# An antibody Fv against a WGR domain from Pleurocapsales

The starting design is an antibody Fv modelled against a WGR domain from Pleurocapsales. All structures and binding effects described here are computed, not measured. Numbering is sequential along each chain.

Target: MTTYNLHLWKSASWKKETRYYNCQLQQNLFGDWIIVRSWGAQSSKRGRTMEQVCDSYTSACSAFQGVAKRRIAREYQLVTKQEY

Starting design: VH: EVQLQQSGAELVRAGSSVKMSCKASGYNITLHMNNWVKQRPGQGLEWIGYIIEHFFMNKYNEKFKGKTTLTVDKSSSTAYMQLRSLTSEDSAVYFCARATLQKKSIYLDYWGQGTTLTVSS VL: DISMTQGTSSLSARLGDRVTISCRASQDIKKKVNWYQQKPDGTVSLLIYYADKLHSGVPSRFSGSGSGTDYSLTISTLEQEDIATYFCQQFHIDSNTFGGGTKLEIK

A model of the two together, with the target as the first chain:
């Protein structure tokens, strides 16, 4: 039986100049932990999206952390209001 | 308004552990760096480490690895620091302090009032 | 890592004096230095970040300067409320160290 732990789901959004970057830690229809990344220009609807299936919750957390570290290193500003 | 309210003074025996708290209000505690700083009487400030709950990130000053565990409880908006295997060297005032996640601008813009720890033999 | 040296642990000055507190890093820290004030009651607050940027709400008599390894905090006109201990703090290369502090007293 697939169990969804919604309280463990996380998301974060960043922006830099005219660009955005979003990342979501969640589960797919099969309950697998996944990382969903999307990015592009803030004024465009032609952004890219990528999904990564992770082999565990721990692995997904590590991937989410990795995204955050890279955004910070590349000088993206974290969006503290969760609006899309 | 941003506030960090720390737990009260502690008197504990050497060899035991203590867990002190830092309750945040006026902002989302999970999306900021939650830092801890030690100050021995008449001494300067010593950085212990930080935790960012939302990103599962933490970092410790090498001196405090093994001595210290930092956690955040999202539901109570509270950061915690546990110190273990206490000795007289651990007697100090401990501050929690917030830093933003802005790149290259790591500054502690809000501080708690400090928690005094006294370790008795 | 990077050590921060405040060469003067205690400094006395008169009201109205211009006061400069120095801090030296063991290596180039690219202006990644902050200054904090600790009042006698123990409360700590940020004054200056990134070497020379004034934190919101801090009186304009406070300023920071420096580059490379040498940094300063200046109080242009010393006031009674400025009695405190002042700490520099570096944040270069994902490390954090504080200077030993400079206690400022009114003579």
């Amino acid at each position: 039986m697939t169990t969804y732990n919604l309280h463990l789901w996380k998301s974060a959004s960043w922006k830099k100049e005219t660009r955005y970057y979003n990342c979501q830690l969640q589960q797919n229809l099969f309950g697998d932990w996944i990382i969903v990344r999307s990015w592009g220009a803030q004024s465009s609807k032609r952004g890219r999206t990528m999904e990564q299936v992770c082999d565990s919750y721990t692995s997904a957390c590590s991937a989410f952390q990795g995204v955050a570290k890279r955004r910070i290193a590349r000088e993206y500003q974290l969006v503290t209001k969760q609006e899309y | 308004e941003v506030q960090l309210q720390q737990s009260g003074a502690e008197l504990v025996r050497a060899g035991s552990s203590v867990k002190m708290s830092c309750k945040a209000s006026g902002y989302n505690i999970t999306l900021h760096m939650n830092n801890w700083v030690k100050q021995r009487p008449g001494q300067g400030l010593e950085w212990i480490g930080y935790i960012i709950e939302h990103f599962f990130m933490n970092k410790y000053n090498e001196k405090f690895k093994g001595k210290t565990t930092l956690t955040v409880d999202k539901s109570s908006s509270t950061a915690y620091m546990q110190l273990r295997s206490l000795t007289s060297e651990d007697s100090a005032v401990y501050f929690c302090a917030r830093a933003t996640l802005q790149k290259k601008s790591i500054y502690l813009d809000y501080w708690g009032q400090g928690t005094t720890l006294t370790v008795s033999s | 890592d990077i050590s921060m040296t405040q060469g003067t642990s205690s400094l006395s000055a008169r009201l109205g004096d211009r006061v400069t507190i120095s801090c030296r890093a063991s290596q180039d820290i690219k202006k990644k230095v902050n200054w904090y004030q600790q009042k006698p009651d123990g409360t700590v607050s940020l004054l200056i970040y990134y070497a020379d940027k004034l934190h919101s709400g801090v009186p304009s008599r406070f300023s920071g300067s420096g580059s490379g390894t040498d940094y300063s905090l200046t109080i242009s006109t010393l006031e009674q409320e400025d009695i405190a201990t002042y700490f520099c703090q570096q944040f270069h290369i994902d490390s954090n160290t504080f200077g030993g502090g400079t206690k400022l007293e009114i003579k």

Heavy-chain CDR-H2 supplies most of the initial contact. Its F55 lies against target A12, W14, F64, A68 and L78, a hydrophobic patch where helix meets strands. Heavy-chain F56 and M57 extend along the helix, while H54 rests on target K10 and F64. Heavy-chain L31 touches target L78, and salt bridges join heavy-chain E53 to target K10 and heavy-chain K104 to target E75.

## Heavy-chain S105Y

S105, in CDR-H3, has no lasting contact with the target. The model output for S105Y is greatly impaired binding, so the starting design stays. The variant cannot be placed reliably, and the contacts do not explain the loss.

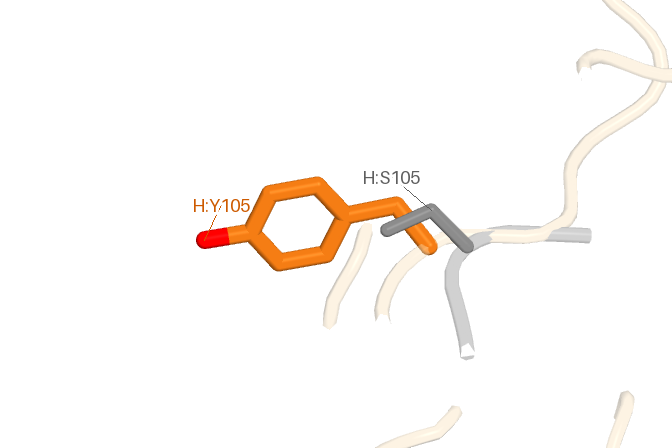
Heavy-chain S105Y overlaid on the earlier pose, with the old side chain gray, the new one orange and no target residue (otherwise blue) near enough to draw. Only one of the repeated predictions is pictured each time, with dashes for its possible hydrogen bonds; only those that persist from model to model count as bonds in the text.

## Heavy-chain H32Y

H32, in CDR-H1, also lacks a steady partner. The call for H32Y is that predicted binding is up, making this the best design so far. The tyrosine only grazes target T80, too little to account clearly for the gain.

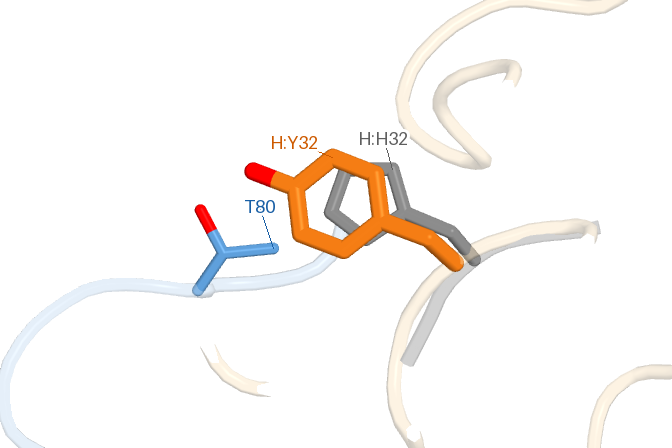
Heavy-chain H32Y with target T80.

## Heavy-chain Q102Y

Q102, in CDR-H3, brushes target Q77. Q102Y is evaluated for its predicted effect on binding, and the call is strongly unfavorable, so glutamine stays. No dependable pose emerges, and so faint an original contact offers little explanation.

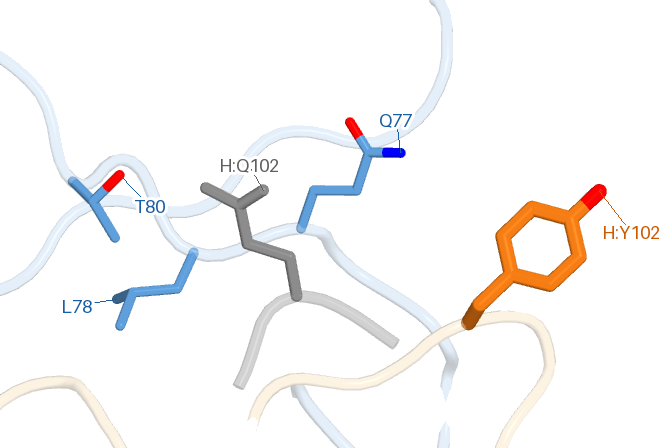
Heavy-chain Q102Y overlaid on the earlier pose, with target Q77, L78 and T80.

## Heavy-chain L31V/E53S/F55A/L101H

These replacements span all three heavy-chain loops. L31 touches target L78 and T80, E53 pairs with target K10, F55 covers the hydrophobic patch, and L101 leans on target L78. The predicted consequence is severely weakened binding, and the set is dropped. The variant has no settled pose. Removing the F55 ring plausibly uncovers the patch, but its effect cannot be separated from the others.

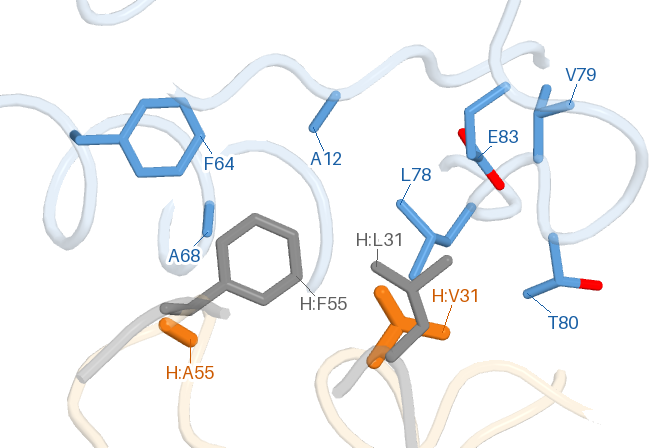
Heavy-chain F55A and L31V overlaid on the earlier pose, with target residues including A12, F64, A68, L78 and T80.

## Heavy-chain F56Y

F56 sits against target K10, L25 and C61, and its backbone hydrogen-bonds to target Q65. In the prediction, F56Y seems to hurt binding badly, so phenylalanine is retained. The variant's placement is uncertain. Tyrosine adds only a hydroxyl, which suggests that this largely nonpolar site lacks either the room or a hydrogen-bond partner for it.

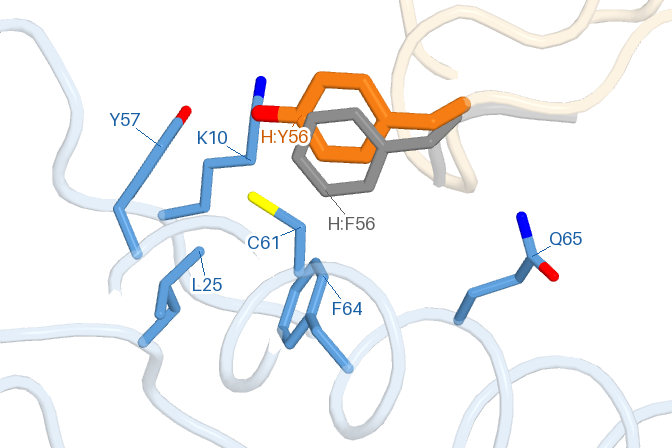
Heavy-chain F56Y overlaid on the earlier pose, with target K10, L25, Y57, C61, F64 and Q65.

## Heavy-chain E53P

E53 forms the CDR-H2 salt bridge to target K10. For E53P, the model reports sharply impaired binding, and the replacement is set aside. No trustworthy pose results. Proline removes the charge and restricts the backbone, so it may distort the loop that presents the neighboring aromatic residues.

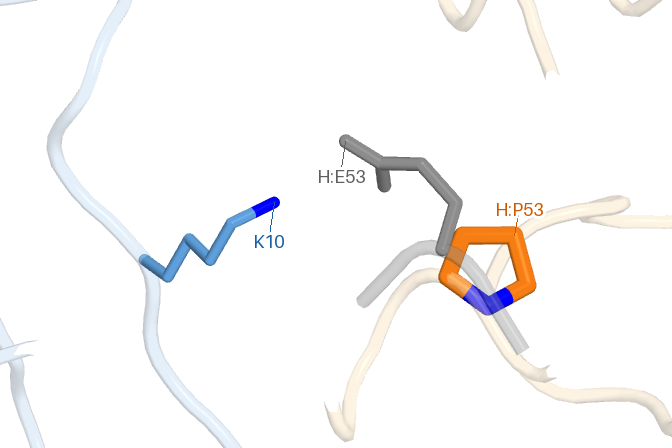
Heavy-chain E53P overlaid on the earlier pose, with target K10.

## Heavy-chain L31V

L31, the CDR-H1 residue touching target L78 and T80, is now replaced alone. The call is that computed binding is far down, and leucine stays. The pose is unresolved, but shorter, beta-branched valine may reach the target strand poorly. This replacement could by itself account for the earlier combined loss.

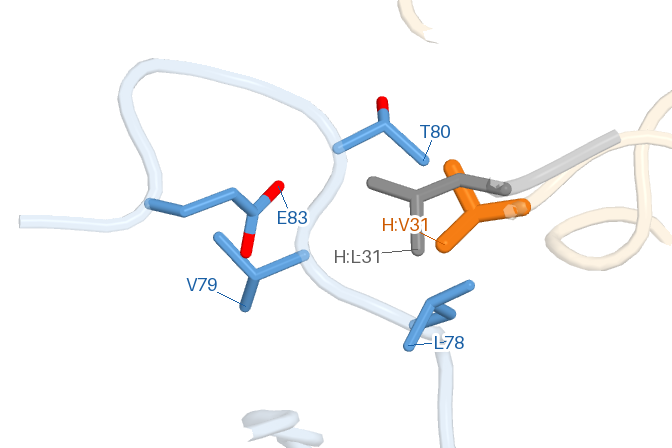
Heavy-chain L31V overlaid on the earlier pose, with target L78, V79, T80 and E83.

## Heavy-chain I52W

I52, in CDR-H2, makes no persistent target contact. When I52W is evaluated, the predicted effect on binding is favorable, and it joins H32Y in the best design so far. Tryptophan reaches target I72, probably helping by covering nonpolar helix surface that isoleucine misses. Elsewhere, heavy-chain K104 settles against target E75, while heavy-chain L31 leaves target L78.

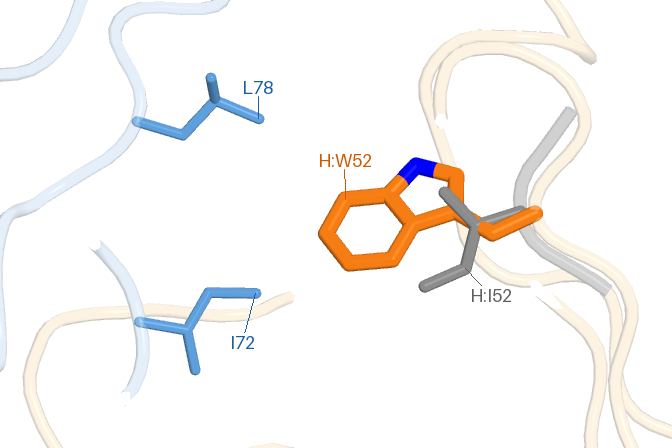
Heavy-chain I52W with target I72 and L78.

## Heavy-chain H54F/K104S

H54 touches target K10 and F64 and hydrogen-bonds to the backbone of S11. K104, in CDR-H3, lies against target E75 in a salt bridge. The modelled consequence of H54F/K104S is strengthened binding, and both are carried forward.

F54 gives up the hydrogen bond but keeps target K10 and F64 and adds K81, Q82 and E83. S104 touches target I72 and hydrogen-bonds to E75. CDR-H1 also engages: T30 hydrogen-bonds to target E83, and L31 meets target K81 through packing and a backbone hydrogen bond. Wider coverage of the target's terminal strand may explain the gain, though neither replacement is isolated.

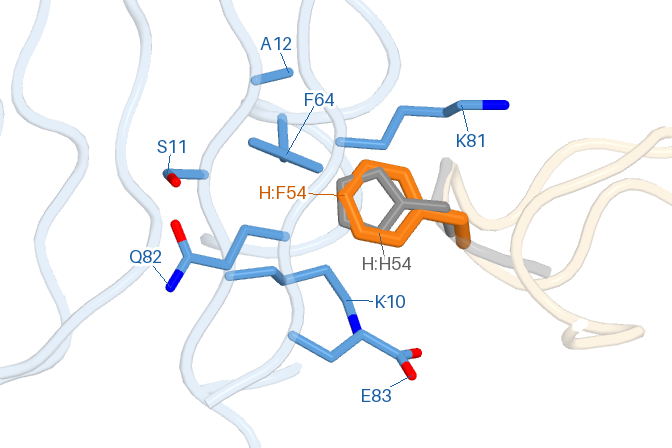
Heavy-chain H54F with target K10, S11, A12, F64, K81, Q82 and E83.

## Heavy-chain F54V/F55Y/S104I with light-chain K32R

Heavy-chain F54 spans target K10, F64 and the terminal strand, while F55 covers the hydrophobic patch. Heavy-chain S104 hydrogen-bonds to target E75, which also forms a salt bridge with light-chain K32 in CDR-L1. Together, the replacements seem to hurt predicted binding greatly, and none is kept. The model cannot place the variant with confidence. A lost ring, a buried hydroxyl or disrupted bonding to target E75 could each contribute.

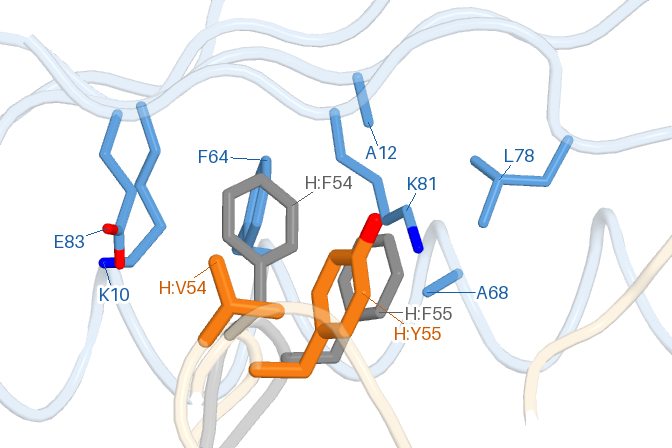
Heavy-chain F55Y and F54V overlaid on the earlier pose, with target residues including K10, A12, F64, A68 and L78.

## Heavy-chain S105Y/I106F with light-chain H92T/I93L

Among these CDR-H3 and CDR-L3 residues, only light-chain I93 steadily touches the target, at I72. The model output is improved binding, and the whole set enters the best design so far.

Light-chain L93 reaches target K69 as well as I72, and heavy-chain M57 gains target A68. The other new residues have no steady partner. Better helix packing is a plausible cause, but no single replacement can be credited. S105Y, predicted to be harmful alone in the starting design, is tolerated in this setting.

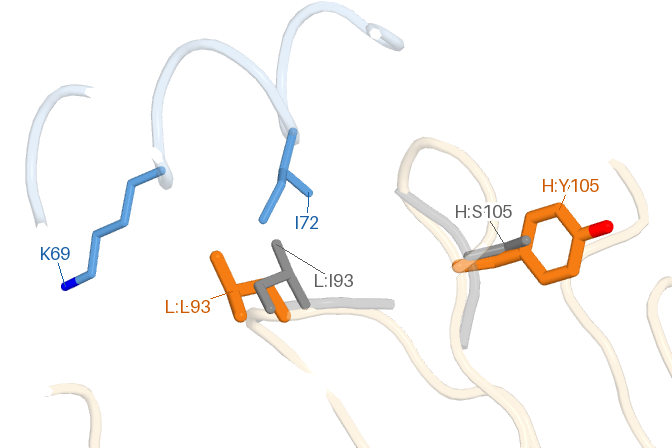
Light-chain I93L and heavy-chain S105Y with target K69 and I72.

## Heavy-chain Q102Y in the updated design

Q102 still only skims target Q77. This time the call for Q102Y is that predicted binding is about flat, and it is not adopted. Tyrosine makes the same glancing contact. Its earlier penalty therefore appears to depend on the surrounding sequence.

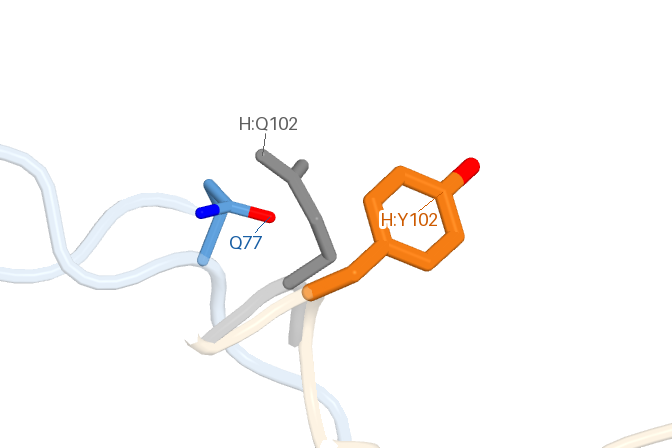
Heavy-chain Q102Y with target Q77.

## Heavy-chain E53D

By now, E53 has no steady contact with the target. E53D is evaluated for its computed effect on binding, and the call is roughly neutral, so glutamate stays. Aspartate just reaches target K10. With the salt bridge already absent, shortening the side chain probably costs little.

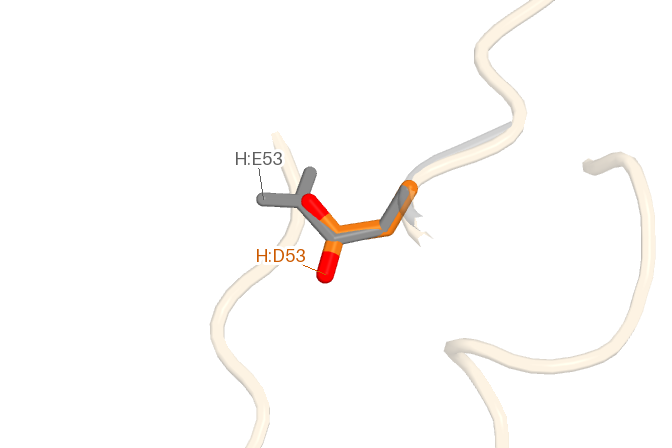
Heavy-chain E53D, with no target residue near enough to draw.

## Heavy-chain Y32Q

Y32 now lightly touches target K81. The expected consequence of Y32Q is essentially preserved binding, and tyrosine remains. Glutamine hydrogen-bonds to target K81, while light-chain L93 loses contact with target I72. The two changes may offset each other.

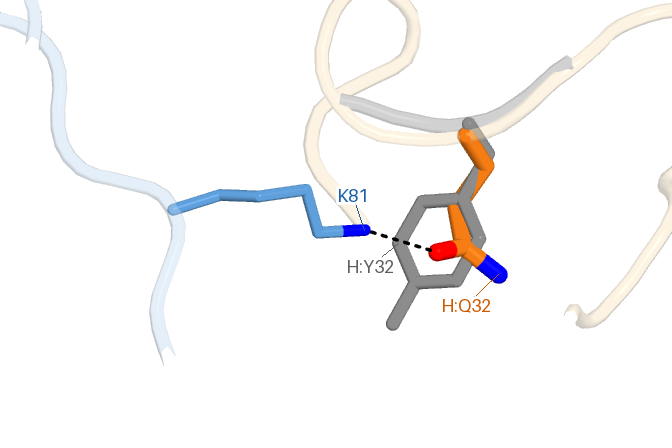
Heavy-chain Y32Q with target K81.

## Heavy-chain F54P

F54 rests against target K10, F64, K81, Q82 and E83. As modelled, F54P seems to hurt binding severely, and it is discarded.

Proline merely grazes target K10 and F64. The hydrogen bonds from heavy-chain N28 and T30 to target E83 disappear, as does that from heavy-chain L31 to target K81. Some earlier contacts return, including the salt bridge from heavy-chain E53 to target K10, without making up the loss. The ring likely helps hold the terminal strand against CDR-H1, and proline may also strain CDR-H2.

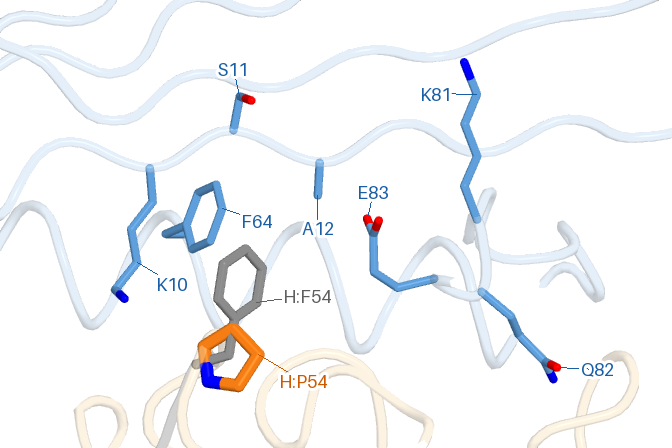
Heavy-chain F54P with target K10, S11, A12, F64, K81, Q82 and E83.

## The resulting design

The best design overall carries heavy-chain H32Y/I52W/H54F/K104S/S105Y/I106F and light-chain H92T/I93L. Its predicted binding is far better than that of the starting design, and its interface is modelled with confidence.

Final design: VH: EVQLQQSGAELVRAGSSVKMSCKASGYNITLYMNNWVKQRPGQGLEWIGYIWEFFFMNKYNEKFKGKTTLTVDKSSSTAYMQLRSLTSEDSAVYFCARATLQKSYFYLDYWGQGTTLTVSS VL: DISMTQGTSSLSARLGDRVTISCRASQDIKKKVNWYQQKPDGTVSLLIYYADKLHSGVPSRFSGSGSGTDYSLTISTLEQEDIATYFCQQFTLDSNTFGGGTKLEIK

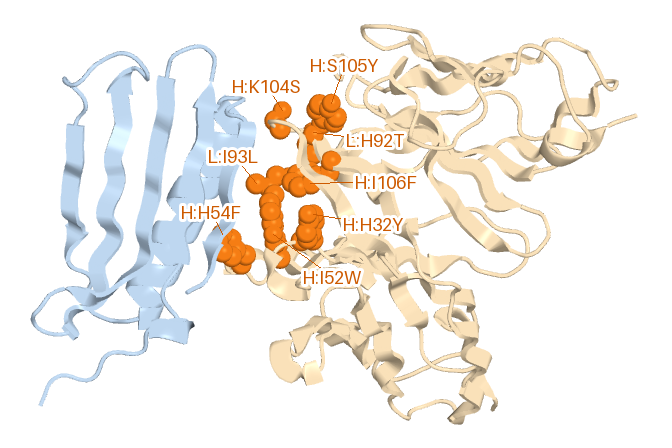
The final complex, with the target pale blue, the binder pale orange and side chains that differ from the start as orange spheres.

## What this target wants from a binder

The predictions favor an aromatic, largely nonpolar CDR-H2. Phenylalanines at heavy-chain 54, 55 and 56 surround target F64, and tryptophan at heavy-chain 52 covers target I72 and L78. Heavy-chain M57 and L101 and light-chain L93 continue the packing along the helix.

Around that core, the favored design offers polar partners. Target E83 meets heavy-chain N28, T30 and framework K74, while target E75 meets heavy-chain S104 and light-chain K32. Heavy-chain 31 prefers leucine to valine. In the final setting, heavy-chain 32 and 102 each accept tyrosine or glutamine, and 53 accepts either acidic residue.

The predictions argue against proline at heavy-chain 53 or 54 and tyrosine at 56. Shrinking or hydroxylating heavy-chain F55 is also suspect, though tested only in combination. Tyrosines at heavy-chain 102 and 105 depend on context, so peripheral replacements are best judged in the design that will carry them.